Scientist: This site on the bacterial twitching motility protein PilT combines a helix rich in glycine, alanine and hydrophobic residues with a charged, polar rim. How does a minibinder cover the one while satisfying the other?

The target is: MIKLITGKKGTGKTKILVDMINNAVKDTNGDLICIEKGAKLTYDISYKVRLVDSDRFAIEGYEAFYGFIAGMFAGNYDIKEIFIDGILKIGGPDFNELGKMLEKLNILSGNDTQIIFTISADNNELPESVMQFV

The starting binder is: GSESFSIEAELLSLSEAIEKAKEEIEYLKENEDEAIYLPDGGKVGFVPVGDKAFMVNFYNRPIDAKKEISSLEASLALLEAAEAAQ

A model of the two together, with the target as the first chain:
């Protein structure tokens, strides 16, 4: 299941995501993973959440990002939630490619896993392939 | 949340990923009868990405050998299809 937090830079998206992460730690017995470019959230989120720096694994572009997520699911069926801060920094500015990736991830995650993204864009900038998940 | 696990990932050629997936399936089949903990050979996933594949390892995670074999067999089929398409 895909969930999106949208809005231009500086609208509080990362704070909303961090609050969701730290609340999920209280309620979740499965694996929690947070992905960002860099490790800037180290001191903002619980140590119980696995923080992944996308730069460590050369994850760049939407195809590589999808492959990394799919690889995680193929290897670990105990993943409960995945949080992604700043997906445009990882995948790039092509919103149509973003939408294609989100549709594939929605199928992959099914009903058992939630994948939550922050997107630095206003809703009126986003195509229907993305807006369907807002 | 889970305590004390790590994630490592590597891009491999499709042929290397196929070989590793087959080796992991064979190893796990020796332990298929029940859920077991495999600390250093833990959970591993393979997914094709173009002409390569991601291998993603989770260390210090308990595994269910039957579930892992099922997942790896599905991944192996995808890897083989991707290699054949090259």
């Amino acid at each position: 299941m895909i969930k999106l937090i949208t809005g231009k830079k500086g609208t509080g998206k990362t704070k909303i995501l961090v609050d969701m992460i730290n609340n999920a730690v209280k309620d979740t017995n499965g694996d929690l993973i947070c992905i960002e470019k860099g490790a800037k959230l180290t001191y903002d989120i619980s140590y119980k959440v696995r923080l992944v720096d996308s730069d460590r694994f050369a994850i760049e572009g939407y195809e590589a990002f999808y492959g990394f997520i799919a690889g995680m699911f193929a290897g670990n069926y105990d993943i409960k939630e995945i949080f992604i801060d700043g997906i445009l920094k990882i995948g790039g500015p092509d919103f149509n490619e973003l939408g294609k990736m989100l549709e594939k991830l929605n199928i992959l995650s099914g009903n058992d896993t939630q994948i939550i993204f922050t997107i630095s864009a206003d809703n009126n900038e986003l195509p229907e392939s993305v807006m369907q998940f807002v | 949340g889970s305590e004390s696990f790590s994630i490592e990932a590597e891009l491999l050629s499709l042929s290397e990923a196929i070989e590793k997936a087959k080796e992991e399936i064979e190893y796990l089949k020796e332990n298929e009868d029940e859920a077991i903990y495999l600390p250093d050979g833990g959970k591993v996933g393979f997914v094709p990405v173009g002409d390569k594949a991601f291998m993603v390892n989770f260390y210090n995670r308990p595994i269910d050998a039957k579930k892992e074999i099922s997942s790896l067999e599905a991944s192996l089929a995808l890897l083989e299809a991707a290699e054949a398409a090259q």

Colleague: It lays three strands against that surface, with loops and a helix at the edge. The structures and outcomes I describe are model predictions, plausible but never measured. Each trial alters the best design so far, the template.

Scientist: Binder F5, in a loop, rests against target D31 and R50, with a backbone hydrogen bond to R50. What does F5Y do?

Colleague: It is predicted to be tolerated, without gain, so the template stays. Y5 makes the same contacts, suggesting that the added hydroxyl contributes little.

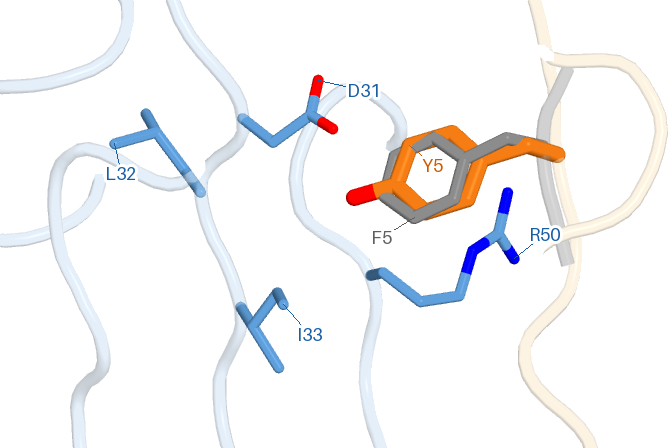
F5Y is shown with the old side chain gray, the new one orange, and target D31, L32, I33 and R50 blue. The close-ups each come from a single predicted structure, whose polar contacts are dashed; only those that persist from model to model count as bonds in the text.

Scientist: On the binder's first strand, E8 forms a salt bridge with target R56. What about E8I?

Colleague: The modelled interface is about as good as before, and E8 stays. Isoleucine gives up the bridge and only grazes target F57, so that charge pair seems dispensable.

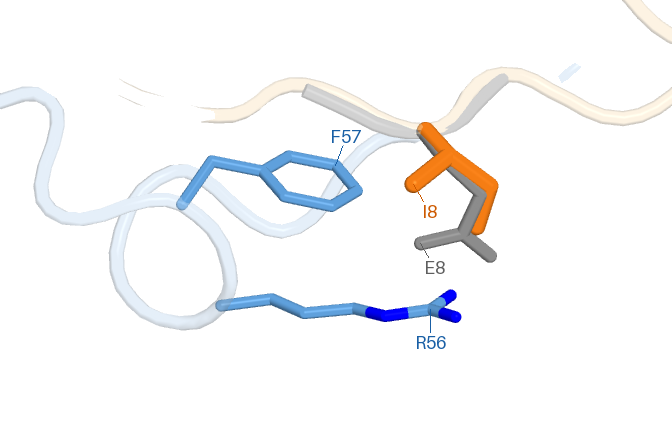
E8I is shown beside target R56 and F57.

Scientist: Binder loop residue E3 just brushes target Y47. And E3L?

Colleague: Predicted binding hardly changes, so it isn't adopted. Leucine finds no lasting partner, which may be why, although elsewhere binder S71 comes to lie against target Y77.

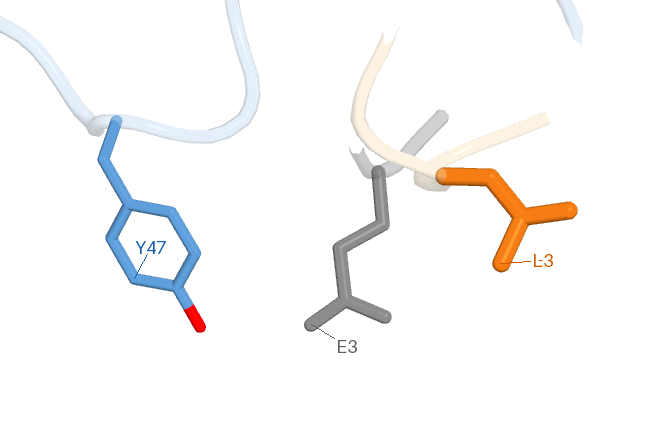
E3L is shown near target Y47.

Scientist: F58, on the binder's third strand, sits against target M72, G75 and N76. How does F58W fare?

Colleague: It is predicted to impair binding, and F58 remains. The binder cannot be placed reliably, so crowding by the larger ring is only a guess.

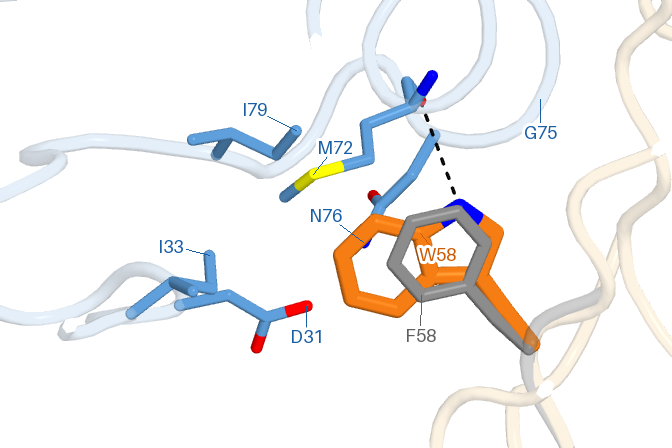
F58W is shown with target residues including M72, G75 and N76.

Scientist: Back at binder E3, with its faint contact to target Y47, what does E3Y give?

Colleague: No appreciable predicted change, and the template stands. Like leucine, tyrosine makes no persistent contact. Binder R61 gains a salt bridge to target D78, without evident benefit.

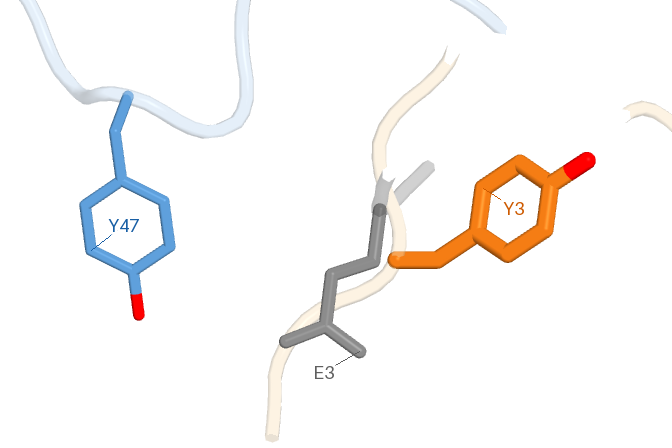
E3Y is shown near target Y47.

Scientist: In the template, loop residue R61 pairs with target D31. What about R61K?

Colleague: The modelled interface improves, and this becomes the template. K61 forms salt bridges with both target D31 and D78. Its compact charged tip may fit between the two carboxylates better than arginine's broad one.

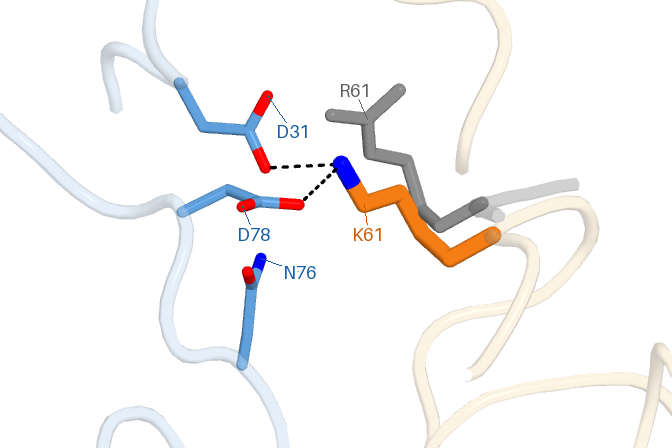
R61K is shown with target D31, N76 and D78.

Scientist: What happens when binder F5, lying against target D31 and R50, undergoes the replacement F5Q?

Colleague: A predicted loss, so F5 stays. There is no dependable bound arrangement to inspect. Since tyrosine is tolerated, I infer that an aromatic ring suits the surface offered by target R50.

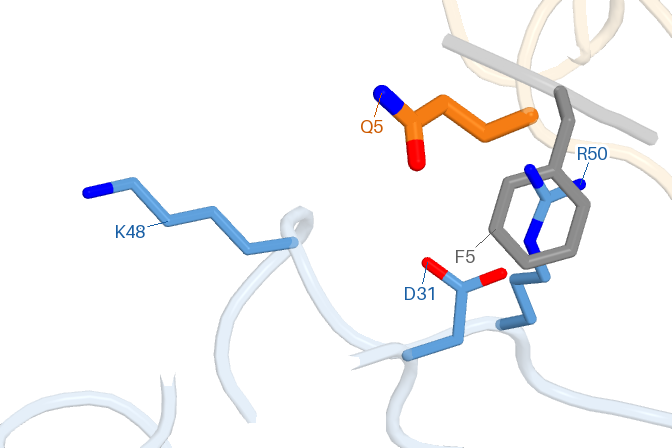
F5Q is shown with target D31, K48 and R50.

Scientist: E68, in the binder's second helix, now lightly touches target G75 and Y77. What does E68P do?

Colleague: The modelled interface deteriorates, and proline is dropped. It holds no steady contact, though binder S71 now meets target Y77 and hydrogen-bonds to it. Proline lacks a backbone amide hydrogen and may disturb the helix.

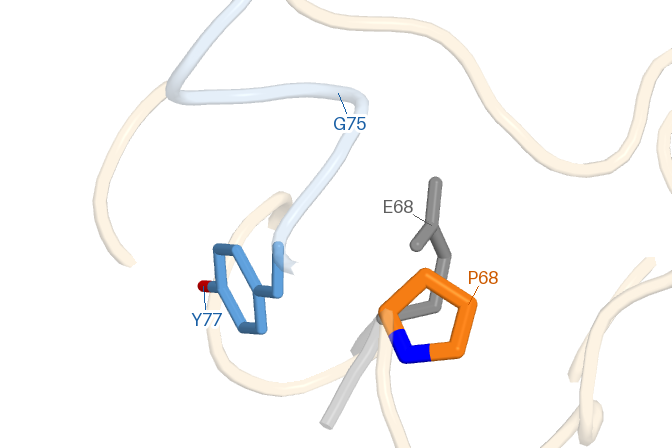
E68P is shown beside target G75 and Y77.

Scientist: And E68D, starting from those same light contacts?

Colleague: That brings a large predicted gain and joins K61 in the template. D68 only grazes target Y77. Binder I7 gains contact with target F68, while binder K43 loses its packing against target N76 and its bridge to D78. The shorter side chain might let the binder settle differently, but these contacts don't explain so large an effect.

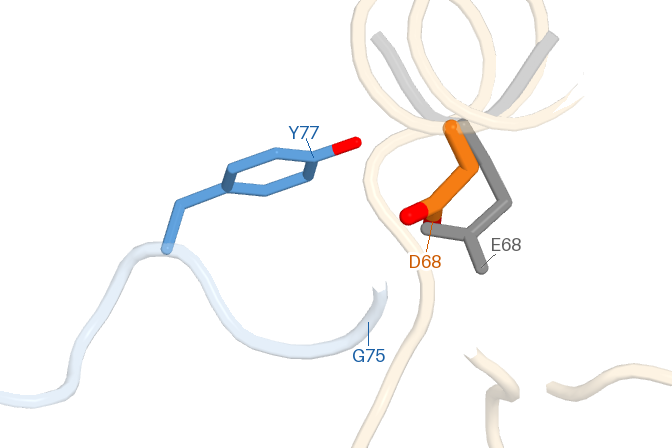
E68D is shown beside target G75 and Y77.

Scientist: Binder N57, on the third strand, has no consistent contact with the target. What about N57M?

Colleague: It is predicted to be damaging, so N57 is kept. Methionine doesn't engage the target either, and the contacts leave the result unexplained.

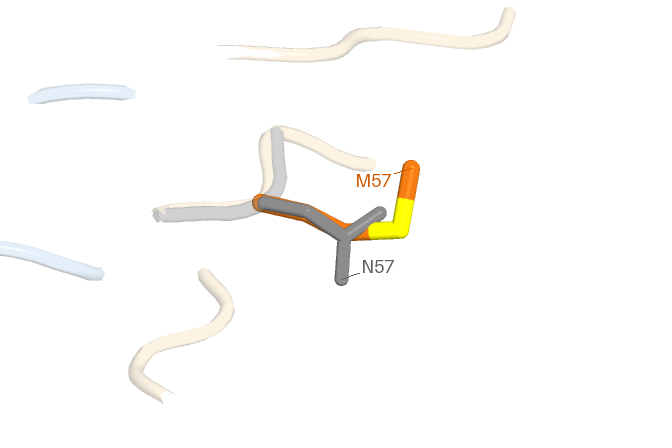
N57M is shown with no target residue close enough to draw.

Scientist: Binder F58 still lies against target M72, G75 and N76. How does F58W do in the present template?

Colleague: The modelled interface deteriorates sharply, and phenylalanine stays. Tryptophan keeps those partners, reaches target I33 and I79, and hydrogen-bonds to the backbone of M72. More contacts need not mean a better fit: both tryptophan trials suggest that its bulk is costly to accommodate.

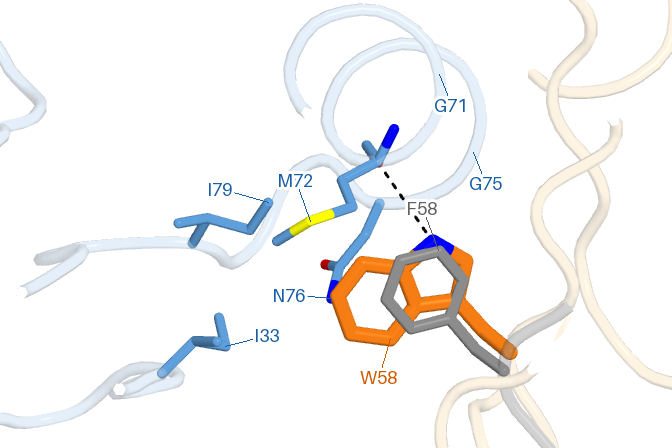
F58W is shown with target I33, G71, M72, G75, N76 and I79.

Scientist: On that same strand, binder V56 covers target F68, G71 and M72. And V56Y?

Colleague: A large predicted loss, so valine remains. The binder's placement becomes uncertain. Glycine lets a partner come very close to a helix, and there is probably no room for tyrosine over target G71.

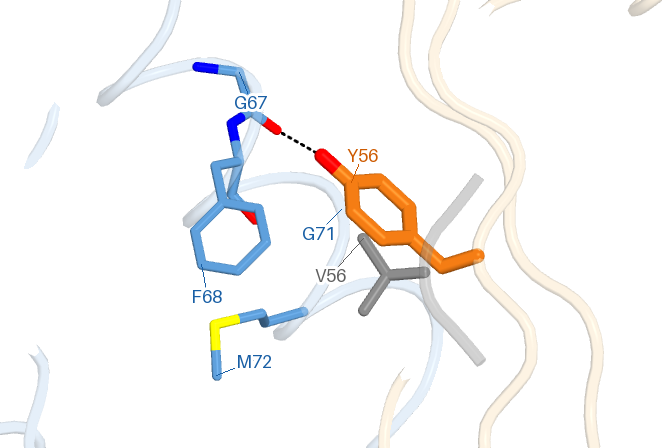
V56Y is shown with target G67, F68, G71 and M72.

Scientist: K43, on the binder's second strand, now only skims target G75, N76 and Y77. What does K43Y do?

Colleague: It is predicted to impair binding severely and is discarded. Tyrosine rests on target G75, while binder E8 loses contact with target F57. A rigid, neutral ring may be a poor substitute for a flexible positive side chain near target D78.

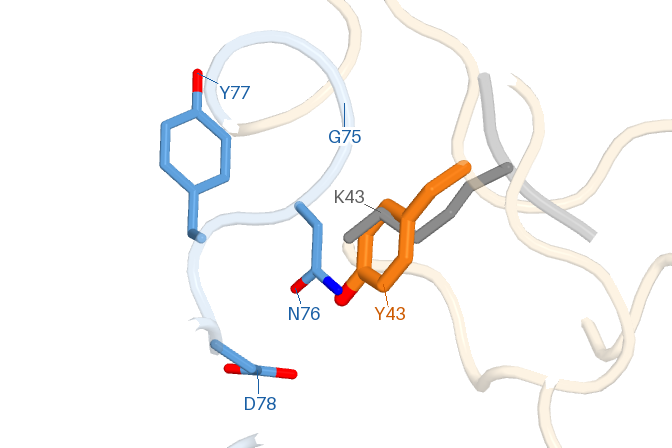
K43Y is shown with target G75, N76, Y77 and D78.

Scientist: Binder K61 bridges target D31 and D78. What follows from K61T?

Colleague: Predicted binding falls steeply, so lysine stays. Threonine makes no lasting contact, and binder E3 loses a backbone hydrogen bond to target R50. Binder K43 regains its bridge to target D78, apparently too little compensation. Position 61 probably needs both reach and positive charge.

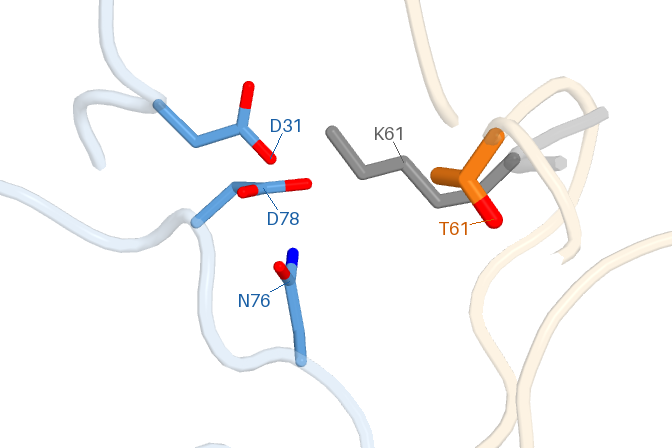
K61T is shown with target D31, N76 and D78.

Scientist: A9, on the binder's first strand, nestles against target F57 and F68. How about A9G?

Colleague: This replacement is predicted to be very damaging and isn't kept. Glycine scarcely reaches either ring. Binder F54 picks up target I59, but binder I7 loses target F68, and binder E3 loses its bond to target R50. The alanine methyl probably both fills a small hollow and steadies the strand.

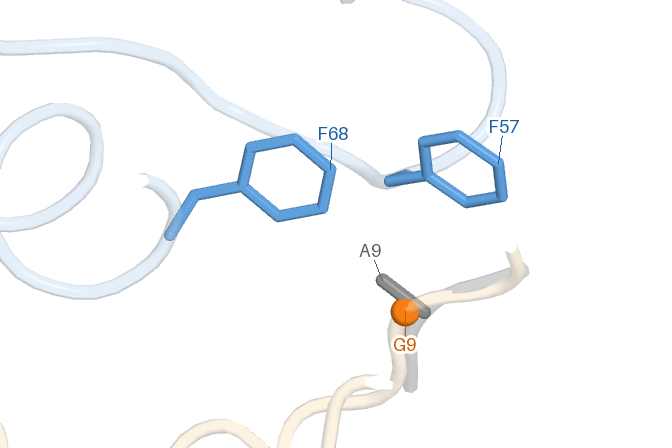
A9G is shown beside target F57 and F68.

Scientist: Binder loop residue Y37 has no regular partner on the target. What does Y37E give?

Colleague: A predicted loss, leaving the template as it is. Glutamate has no partner there either, so the interface offers no explanation. The ring might support the binder's own fold.

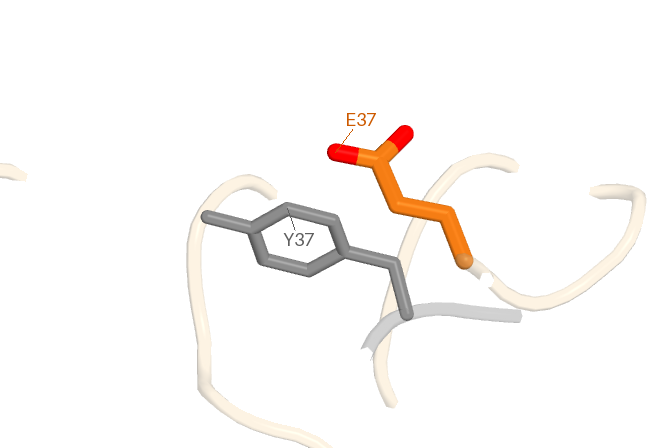
Y37E is shown with no target residue close enough to draw.

Scientist: In this template, binder E3 has that backbone hydrogen bond to target R50. What about E3V?

Colleague: The modelled interface deteriorates, and E3 stays. Valine leans on target K48 and R50 without the bond, and binder E8 loses contact with target F57. Leucine and tyrosine are tolerated in a template lacking that bond, so the cost may come from disturbing the loop's present arrangement.

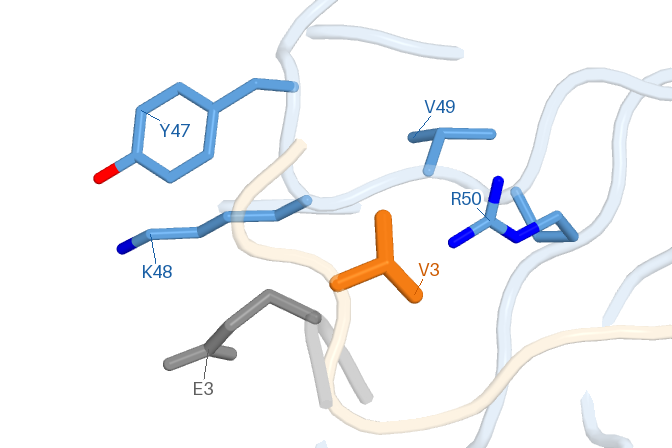
E3V is shown with target Y47, K48, V49 and R50.

Scientist: Returning to binder K43, with its glancing contacts to target G75, N76 and Y77, what does K43R do?

Colleague: It is predicted to be advantageous and enters the template. Arginine hydrogen-bonds to target N76, lies against Y77 and forms a salt bridge with D78. Binder D64 and D68 also settle against target Y77, with D64 adding a backbone hydrogen bond. The guanidinium group probably keeps the charge that tyrosine removes while reaching more partners than lysine.

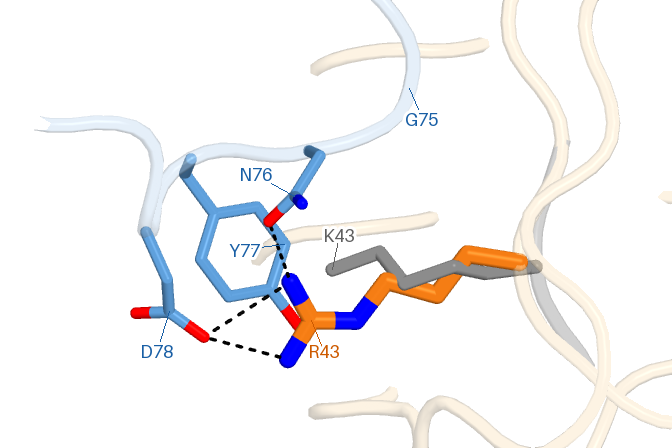
K43R is shown with target G75, N76, Y77 and D78.

Scientist: Which design is best overall?

Colleague: The one carrying R61K, E68D and K43R. Its interface is modelled with confidence and represents a large predicted gain over the start.

Its sequence is: GSESFSIEAELLSLSEAIEKAKEEIEYLKENEDEAIYLPDGGRVGFVPVGDKAFMVNFYNKPIDAKKDISSLEASLALLEAAEAAQ

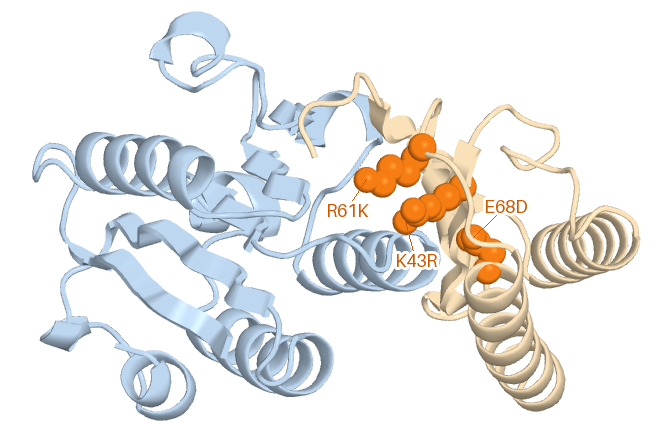
The final complex is shown with the target pale blue, the binder pale orange and the side chains that differ from the start as orange spheres.

Scientist: So what does this target want from a binder?

Colleague: The predictions favor a closely fitted hydrophobic sheet. Binder V47, V49, F54, V56 and F58 cover the target helix from E63 to G75, while binder I7 and A9 meet target I33, F57 and F68. Size appears critical where it is varied: alanine at 9, valine at 56 and phenylalanine at 58. Binder position 5 prefers an aromatic ring.

At the rim, they favor lysine at binder 61 between target D31 and D78, arginine at binder 43 along target N76 to D78, and aspartate at binder 68 beside target Y77. They argue against enlarging binder residues 56 or 58, removing the positive charge at 43 or 61, and placing glycine at 9 or proline at 68. Even binder Y37 and N57, which lack steady target contacts, should not be assumed free to change.